The target is a HotDog ACOT-type domain-containing protein from Methylobacterium. The binder, an antibody Fv, sits across several of its strands and nearby loops, on a mix of hydrophobic and charged residues. All structures and effects here are predictions, with no binding measurements behind them.

Target sequence: MSQMDLAGGTFVAQRAQGRVVTVSIDAMRFLRPISVGDEVSCYCTLHEEGETSLAVKVEIWVRERSGRNPEKVTEGVLTSVALDDDGKPRSLRGINQS

Starting design: VH: EVQLVESGGGLVQPGGSLRLSCAASGFTDIYGTDHWVRQAPGKGLEWVGLIYPLVGDPIYDPKFQDRATISADNSKNTAYLQMNSLRAEDTAVYYCARQLSFGNHYWGQGTLVTVSS VL: DIQMTQSPSSLSASVGDRVTITCRASRDIDGFLNWYQQKPGKAPKVLIYYADVLYEGVPSRFSGSGSGTDYTLTISSLQPEDFATYYCLQHYKHPRTFGQGTKVEIK

Predicted structure:
């Protein structure tokens, strides 16, 4: 869970170009456990961008030491809200959009 | 142990306003979403909107956005739904629901609002 | 807005029957779908979230399946306490939208 929050937070902070806070972790599916020694990859994709919020789908994939076929082991959605300097929700419009 | 209690329902005249409260107790998780859902008598469920109480950031179904305000007061662990310009069609049981991480959902028992002259 | 269409609108079945309720979304919702049960005069209760994840304490006779636009709630052996109205909800995009409900009546 902390790896998902860290990966999602990094993705969202770069997209929002500023302070964000995670407000929701949702739609979680645990497919199989991660073993010690597995190679872990985190994939983030933008799920939904609202006026002040970004929802990011995070997938955790594992490749065992055999190295042939990575498997998805966890997925979920992290929602973050962009904040201004006063800690209030701020608009995402006009920052990374042309 | 964990509990949501709606209040503020009752009889309201057309054109009037309502302010509903959703008092939460027993919750310790700061990640969560408070939803307002209503149900007219004999009808299905209708999503009104939500708020992220951590930051006070609401999202609305567009059909309510110009006359609804959802807010939260974290010092009282309470979320609010304010609706103005009420009509007979707004007669419903109003529920609050808290969605926590990992799909956990809690619902209040609902509060009835009747809009009638 | 994403439209959710449930089928059937109502059904009657006997105790022990297998009951299937379907929900069709107007676009791909990638499994972001919950199922709720509501008994008369009561608040809804979640049965299944994220299409097929059974909520804690829900009997194993309930199951969810589906992908894309088509989702199914199955009750493998209907019990008397399963008399209720069932709703799907998409949470893929805001606004969240419910299906119109399916009323299950026990013969």
């Amino acid at each position: 869970m902390s790896q998902m929050d860290l990966a999602g937070g990094t993705f969202v902070a770069q997209r929002a170009q500023g302070r964000v806070v995670t407000v929701s972790i949702d739609a979680m599916r645990f497919l199989r456990p991660i073993s010690v020694g597995d190679e872990v990859s985190c994939y983030c994709t933008l799920h939904e961008e609202g006026e002040t919020s970004l929802a990011v789908k995070v997938e955790i994939w594992v490749r065992e030491r055999s190295g042939r076929n990575p498997e998805k082991v966890t997925e979920g959605v992290l929602t973050s809200v962009a904040l201004d300097d006063d800690g209030k929700p701020r608009s995402l419009r006009g920052i990374n959009q042309s | 142990e964990v509990q949501l209690v709606e209040s503020g329902g009752g009889l309201v005249q057309p054109g009037g306003s309502l302010r509903l409260s959703c008092a939460a107790s027993g919750f310790t998780d700061i990640y969560g979403t408070d939803h307002w859902v209503r149900q007219a008598p004999g009808k299905g469920l209708e999503w009104v909107g939500l708020i992220y109480p951590l930051v006070g950031d609401p999202i609305y179904d567009p059909k309510f956005q110009d006359r609804a305000t959802i807010s939260a007061d974290n010092s009282k662990n309470t979320a609010y739904l304010q609706m103005n310009s009420l009509r007979a069609e707004d007669t419903a049981v109003y529920y609050c629901a808290r969605q926590l991480s990992f799909g956990n959902h809690y619902w209040g028992q609902g509060t009835l609002v009747t809009v009638s002259s | 807005d994403i439209q959710m269409t449930q089928s059937p609108s109502s059904l009657s079945a006997s105790v022990g029957d297998r009951v299937t309720i379907t929900c069709r979304a107007s676009r791909d919702i990638d499994g972001f779908l919950n199922w709720y049960q509501q008994k008369p005069g009561k608040a809804p209760k979640v049965l299944i979230y994220y299409a097929d994840v059974l909520y804690e304490g829900v009997p194993s006779r309930f199951s969810g399946s589906g992908s894309g636009t088509d989702y199914t709630l199955t009750i493998s052996s209907l019990q008397p306490e399963d008399f209720a109205t069932y709703y799907c909800l998409q949470h893929y995009k805001h606004p969240r939208t419910f299906g119109q409900g399916t009323k299950v009546e026990i013969k």

Numbering runs sequentially along each chain. Each mutant is built on and compared with the parent, the best design so far.

## Glutamates in light-chain CDR2

What follows from heavy-chain F102L with light-chain Y50E and D52E? F102 packs on target M1, M28 and F30. Y50 lies against target A27, R29 and E75, and D52 forms a salt bridge with R29.

The predicted effect is neutral, so the parent stays. E52 keeps the bridge, L102 retains only F30, and E50 sits near the like-charged target D26. A new hydrogen bond from heavy-chain T33 to target S24 may offset the losses.

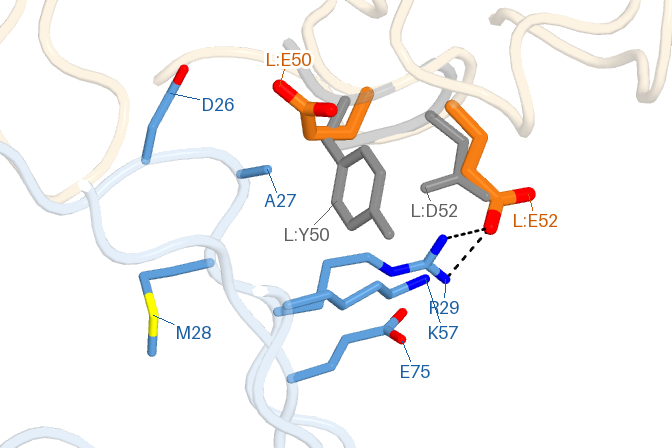
Light-chain Y50E and D52E near target D26, A27, R29 and E75, with old side chains gray, new ones orange and target residues blue. In every panel, a dashed line is a polar contact in that particular model; only those that persist from model to model count as bonds in the text.

## Two aspartates

How do heavy-chain D57N and light-chain D30S fare? D57 hydrogen-bonds to target T52 and packs on V81 and P89, while D30 pairs with target K57.

The mutant is inferior by the score. N57 keeps the hydrogen bond but leaves P89, and S30 makes no steady contact. Losing the salt bridge is a plausible cost.

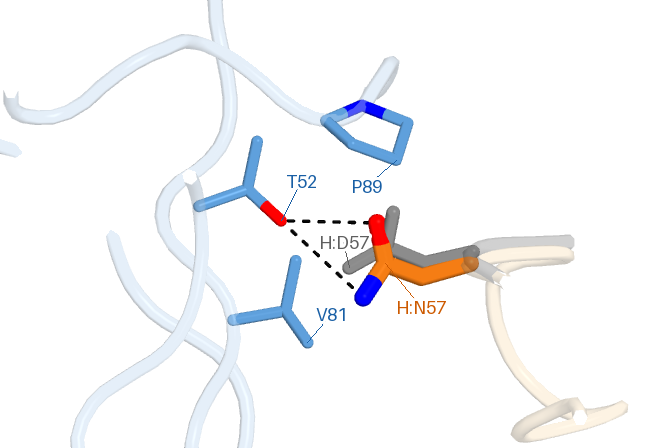
Heavy-chain D57N beside target T52, V81 and P89.

## The aspartates and a tyrosine

What if the same aspartates change through heavy-chain D57S and light-chain D30N, joined by light-chain Y55Q at a position with no steady contact?

The predicted effect is negative. S57 still bonds to target T52 but loses its packing, N30 only grazes target K57, and Q55 remains out of contact. Polar groups appear to be incomplete substitutes for these acids.

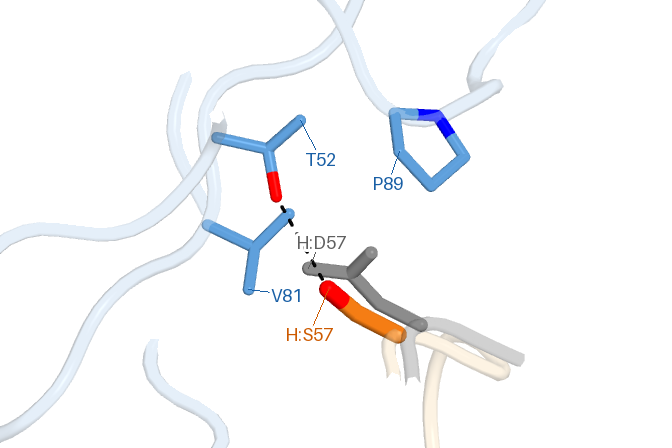
Heavy-chain D57S with target T52, V81 and P89.

## Position 52 in each chain

What comes of heavy-chain Y52L and light-chain D52R? The tyrosine packs on target V23 and T79, and the aspartate pairs with target R29.

By the score, this mutant is far inferior, and it has no reliable binding pose. Removing a broad ring and facing arginine with arginine could each be responsible.

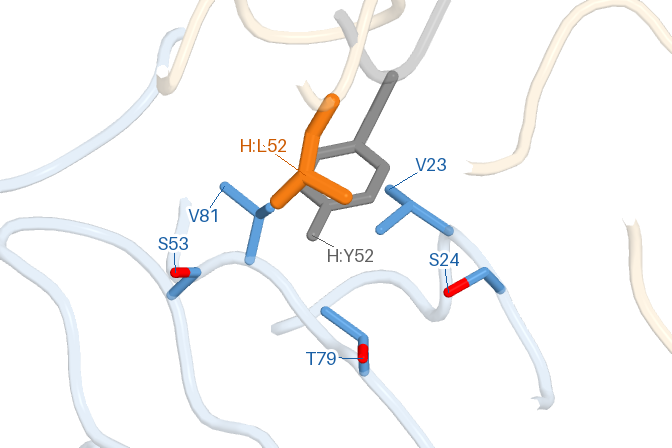
Heavy-chain Y52L among target V23, S24, T79 and V81.

## Two tyrosines

How does heavy-chain Y52V, at the same V23 and T79 contact, combine with light-chain Y92L? Y92 packs on target H47 and shares a backbone hydrogen bond with it.

The predicted effect is strongly negative, with the placement again uncertain. Both mutations trade a ring for a smaller aliphatic group, which may leave too little surface against the target.

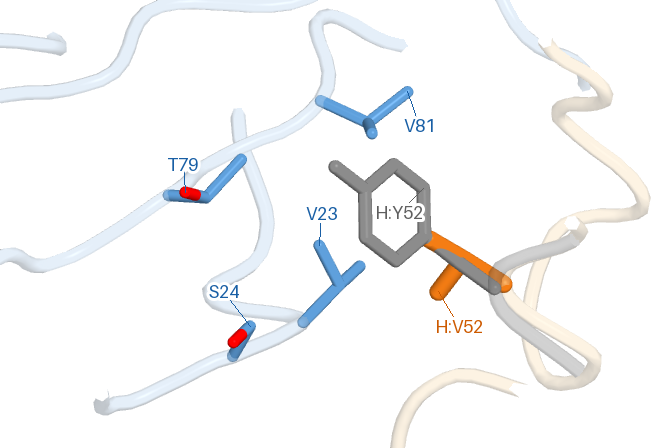
Heavy-chain Y52V, laid onto the parent's pose, near target V23, T79 and V81.

## Tryptophan, arginine and histidine

What about heavy-chain Y52W and G103R with light-chain R96H? Y52 rests on target V23 and T79, G103 has no steady contact, and R96 forms a salt bridge with target D26.

The mutant scores level with the parent, which is retained. W52 extends its packing to target S53 and V81, R103 brushes target A27 through F30, and H96 loses the bridge. A large aromatic seems to suit heavy-chain 52, though gains and losses may cancel here.

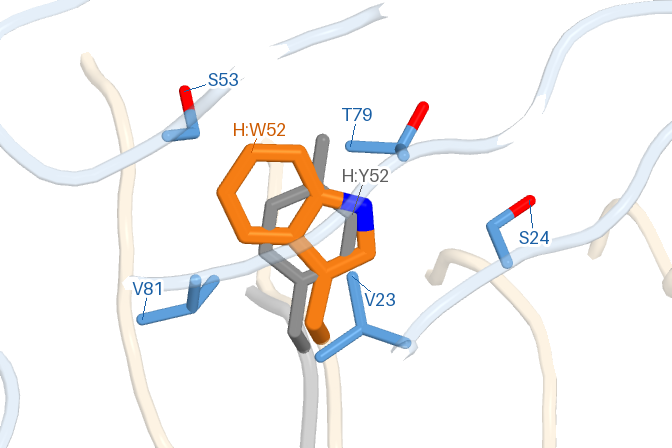
Heavy-chain Y52W over target V23, S53, T79 and V81.

## Exchanging valine and aromatic

What happens with heavy-chain V55Y and light-chain F32V? V55 packs on target V23 and V81, and F32 on target A27, H47 and V77.

The result is far inferior by the score, and no dependable pose emerges. Tyrosine may crowd the target's valines, or V32 may be too short to reach V77.

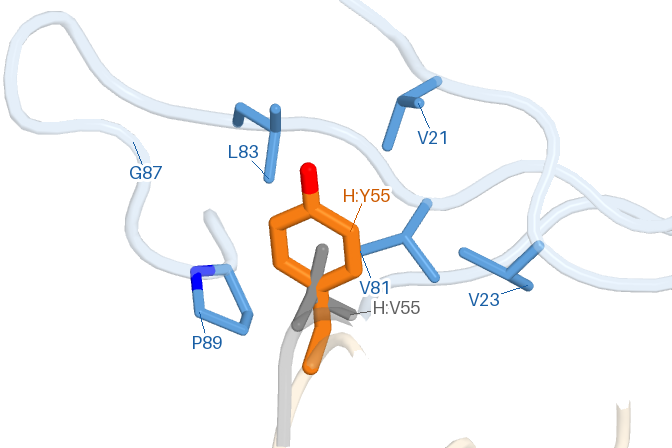
Heavy-chain V55Y near target V21, V23, V81 and P89.

## Neighbors in light-chain CDR3

How do light-chain K93R and H94K change things? K93 packs on target E48, and H94 makes a backbone hydrogen bond with it.

The predicted effect is positive, and both mutations enter the parent. R93 adds a hydrogen bond to the target H47 backbone, while K94 keeps its backbone bond and gains a salt bridge with E48. Lysine is more reliably charged than histidine, which probably suits this acid.

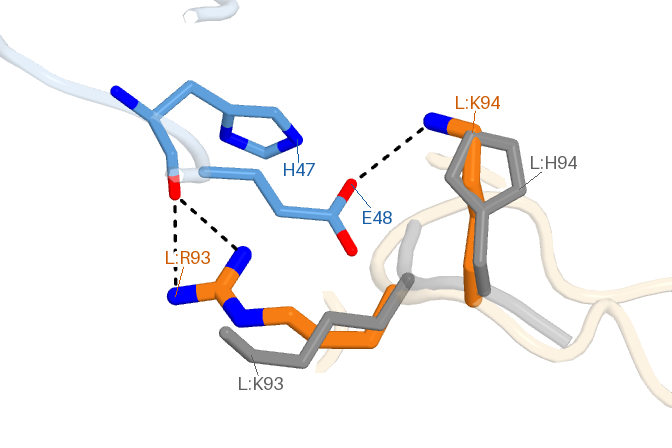
Light-chain K93R and H94K beside target H47 and E48.

## Isoleucine, proline and tyrosine

Where do heavy-chain V55I and I59P with light-chain F32Y lead? V55 sits on target V23 and V81, I59 skims target S53, and F32 covers target A27, H47 and V77.

The predicted effect is heavily negative. Yet I55 adds target P89, Y32 keeps the same partners, and P59 stays peripheral. Heavy-chain D57 slips off V81, but the contacts hardly explain so large a drop. Proline might strain the heavy-chain backbone.

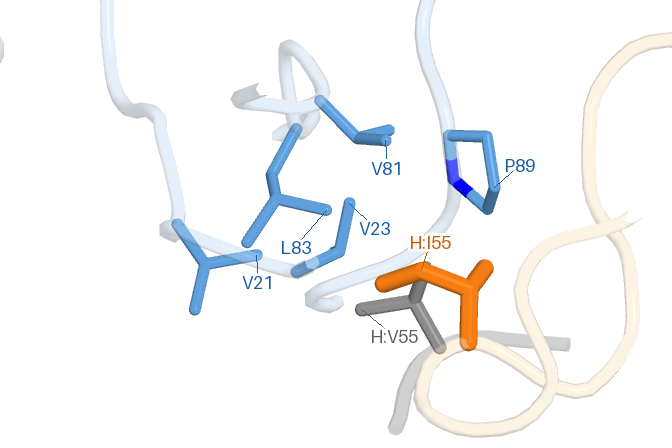
Heavy-chain V55I against target V23, V81 and P89.

## A pair in heavy-chain CDR2

What do heavy-chain Y52H and V55M do? Both original residues pack on target V23, with Y52 also on S24 and T79, and V55 on V81.

The mutant is much inferior by the score and lacks a trustworthy pose. A smaller, more polar ring and a longer, flexible neighbor may both fit this largely hydrophobic patch poorly.

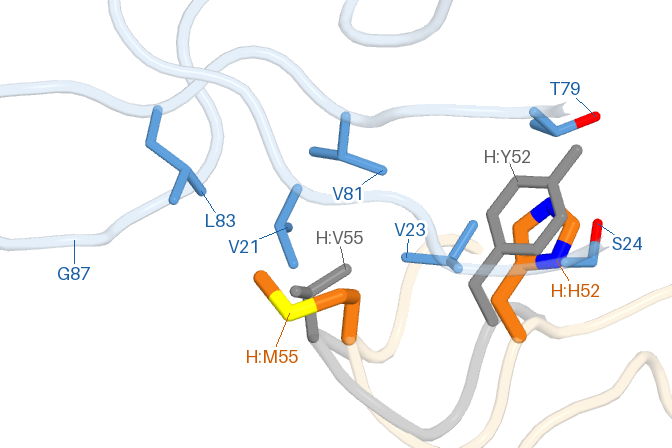
Heavy-chain V55M and Y52H around target V23, T79 and V81.

## Glutamate and leucine

How does heavy-chain H105E, at a position without steady contact, work with light-chain F32L, where the ring touches target A27, H47 and V77?

This mutant is superior by the score and becomes the parent. L32 packs only on V77, and E105 stays out of contact. Heavy-chain Y52 gains target V81, and light-chain Y50 gains target M28 while losing its hydrogen bonds. Leucine may let the interface settle differently, but neither mutation is tested alone.

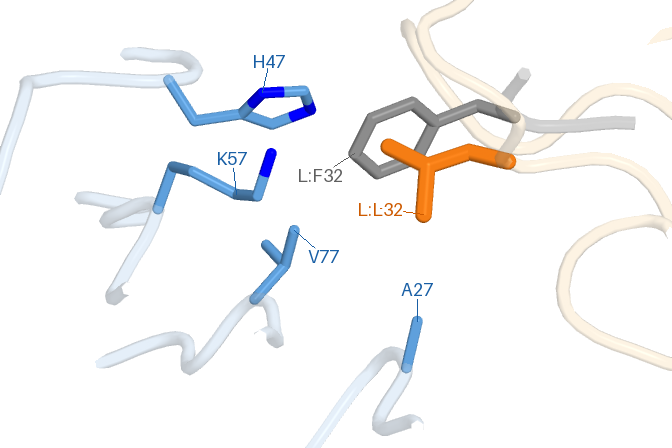
Light-chain F32L with target A27, H47 and V77.

## Around target R29

What results from heavy-chain V55I with light-chain Y50R and D52L? V55 touches target V23 and V81, Y50 spans target A27, M28, R29 and E75, and D52 pairs with R29.

Here the predicted effect is negative. I55 again reaches target P89. R50 forms a salt bridge with E75 but lies near the positive target R29 and K57, and L52 gives up its bridge. Repulsion and an unpaired R29 probably outweigh the gains.

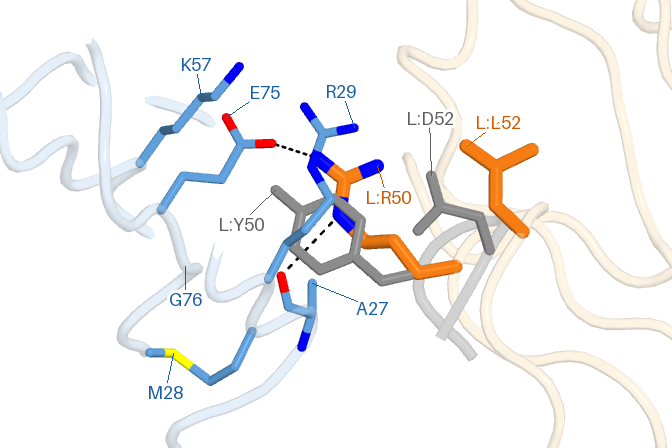
Light-chain Y50R and D52L near target A27, R29, K57 and E75.

## Light-chain positions 30 and 53

What is the effect of light-chain D30I and V53T? D30 pairs with target K57, while V53 lightly touches target R29.

The mutant comes out inferior by the score. I30 only brushes target H47 and K57, and T53 remains marginal. Serine, asparagine and isoleucine at position 30 all accompany a decline, suggesting that K57 needs an acidic partner.

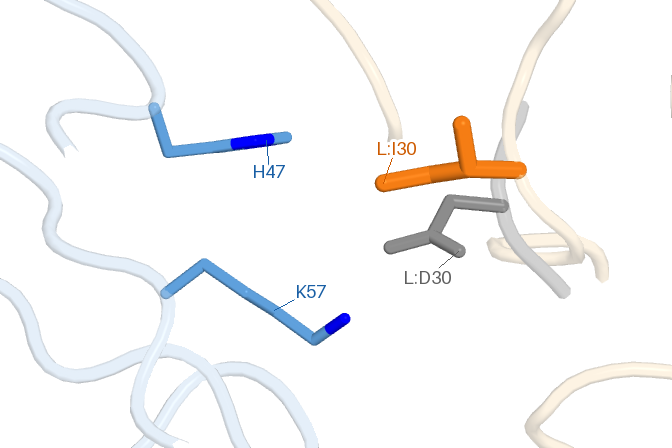
Light-chain D30I beside target H47 and K57.

## Three charged residues

How do heavy-chain D57R and light-chain D52W and R93H perform? D57 contacts target T52 and P89, D52 pairs with target R29, and R93 engages target H47 and E48.

The predicted effect is sharply negative. R57 keeps T52 but loses P89, W52 abandons R29, and H93 loses the bond to H47. Weakening three separate parts of the interface may explain the size of the fall.

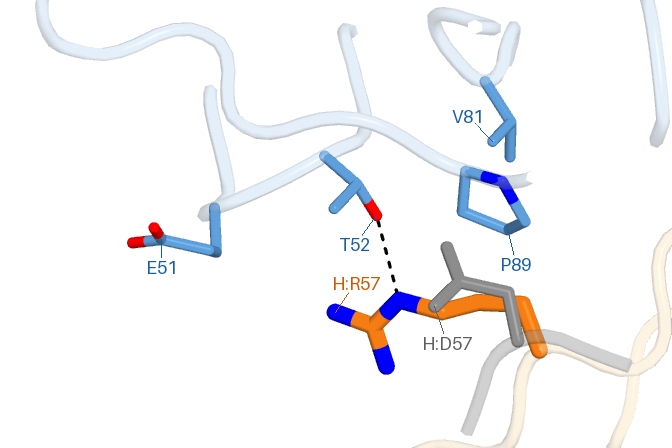
Heavy-chain D57R with target E51, T52, V81 and P89.

## Adding and removing a hydroxyl

What follows heavy-chain G32S and light-chain Y92F? G32 makes a backbone hydrogen bond with target V23, and Y92 both bonds to and packs on target H47.

The score is essentially unchanged, and the parent stands. S32 loses the bond to V23, while F92 preserves both interactions with H47. The tyrosine hydroxyl looks dispensable, as expected when the hydrogen bond involves backbone.

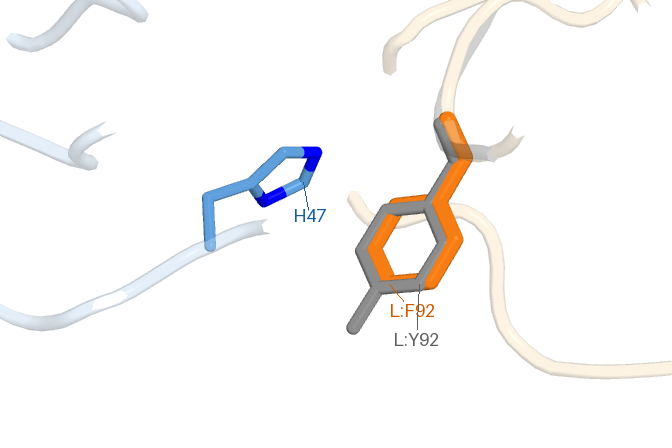
Light-chain Y92F against target H47.

## A position in each CDR3

What about heavy-chain F102M and light-chain R93N? F102 packs on target M1, M28 and F30, while R93 bonds to the target H47 backbone and packs on E48.

The predicted effect is negligible, so neither is kept. M102 holds M1 and F30, and N93 keeps only the E48 packing. Arginine thus seems optional at 93, hinting that K94 matters more to the earlier gain.

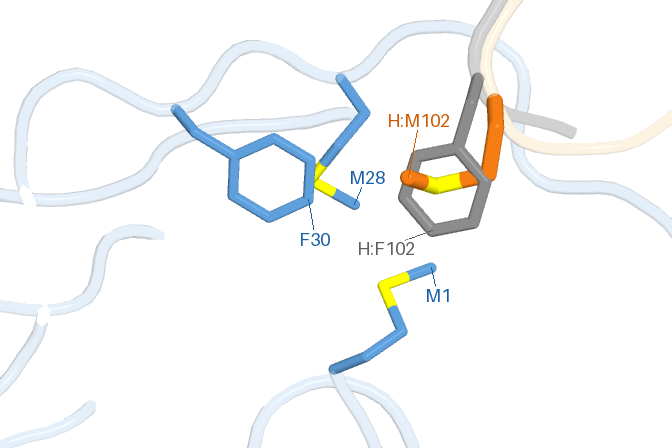
Heavy-chain F102M near target M1, M28 and F30.

## Across the heavy-chain loops

How do heavy-chain Y31F, P53L and L100Q fare together? In this parent, Y31 packs on target T22, P53 has no steady contact, and L100 grazes target I25.

The mutant proves superior by the score, and all three mutations carry forward. F31 lies along target T22 through I25, while L53 and Q100 make no steady contact. Heavy-chain S101 regains a hydrogen bond to the I25 backbone, though heavy-chain G32 loses its own to V23. Broader ring packing may help, as may changes in loop shape.

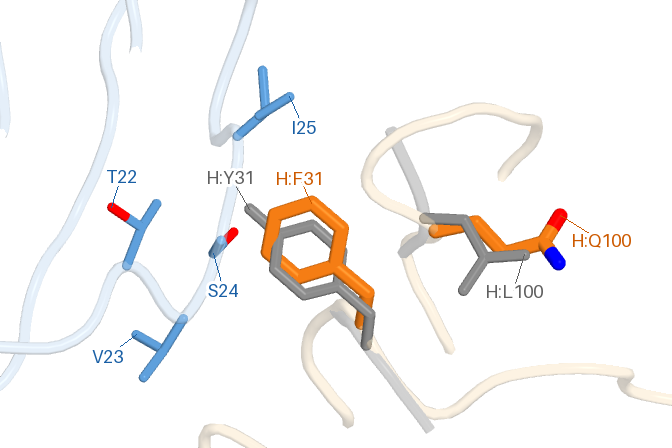
Heavy-chain Y31F and L100Q near target T22, V23, S24 and I25.

## Aspartates and a proline

What happens with heavy-chain G32D and S101D plus light-chain Y50P? G32 skims target V23, S101 bonds to and packs on target I25, and Y50 covers target A27, M28, R29 and E75.

The predicted effect is negative. D101 keeps its contacts, but D32 has no steady partner and P50 retains only R29. Heavy-chain F31 also leaves target T22, V23 and S24, so lost packing in both chains is the likely cost.

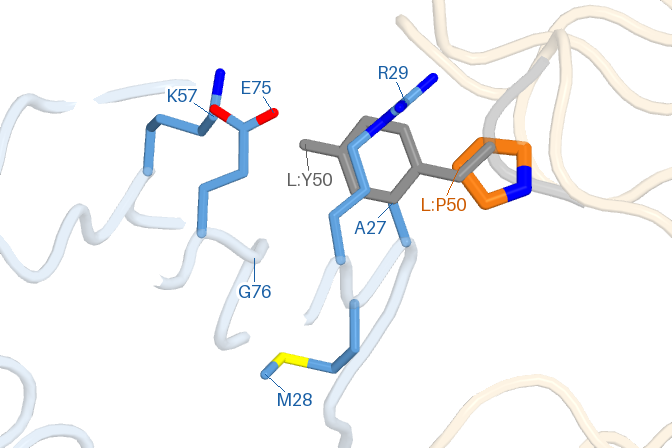
Light-chain Y50P with target A27, M28, R29 and E75.

## What the target asks of a binder

The best design carries heavy-chain Y31F, P53L, L100Q and H105E with light-chain F32L, K93R and H94K. It is far superior to the start by the score, with a confidently predicted interface.

Final design: VH: EVQLVESGGGLVQPGGSLRLSCAASGFTDIFGTDHWVRQAPGKGLEWVGLIYLLVGDPIYDPKFQDRATISADNSKNTAYLQMNSLRAEDTAVYYCARQQSFGNEYWGQGTLVTVSS VL: DIQMTQSPSSLSASVGDRVTITCRASRDIDGLLNWYQQKPGKAPKVLIYYADVLYEGVPSRFSGSGSGTDYTLTISSLQPEDFATYYCLQHYRKPRTFGQGTKVEIK

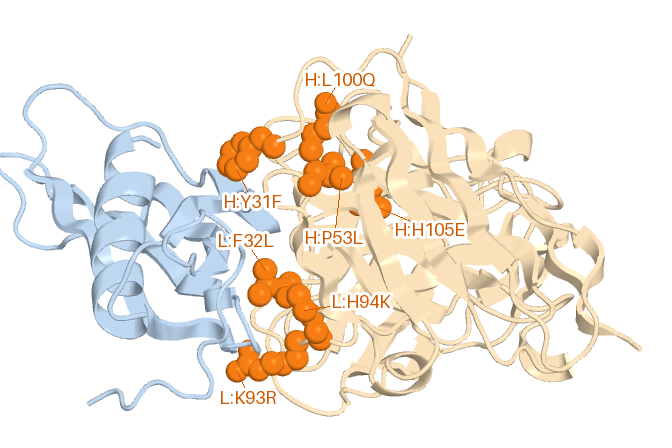
The whole final complex, with the target pale blue, the binder pale orange and side chains that differ from the start as orange spheres.

The predictions favor hydrophobic cover of the target's strands: phenylalanine at heavy-chain 31 along T22 through I25, a large aromatic at heavy-chain 52 on V23 and T79, and valine at heavy-chain 55 between V23 and V81. In the light chain, they favor leucine at 32 on target V77 and a ring at 92 on target H47.

They also favor matched charges, with light-chain acids at 30 and 52 facing target K57 and R29, and lysine at light-chain 94 facing target E48. Aspartate is the preferred residue at heavy-chain 57, beside target T52 and P89. Heavy-chain 102 and light-chain 93 appear more forgiving.

Since the mutations come in groups, individual effects remain inferences. On that footing, the predictions argue against shrinking heavy-chain 52, enlarging heavy-chain 55, removing those acids, or placing positive charge next to target R29 and K57.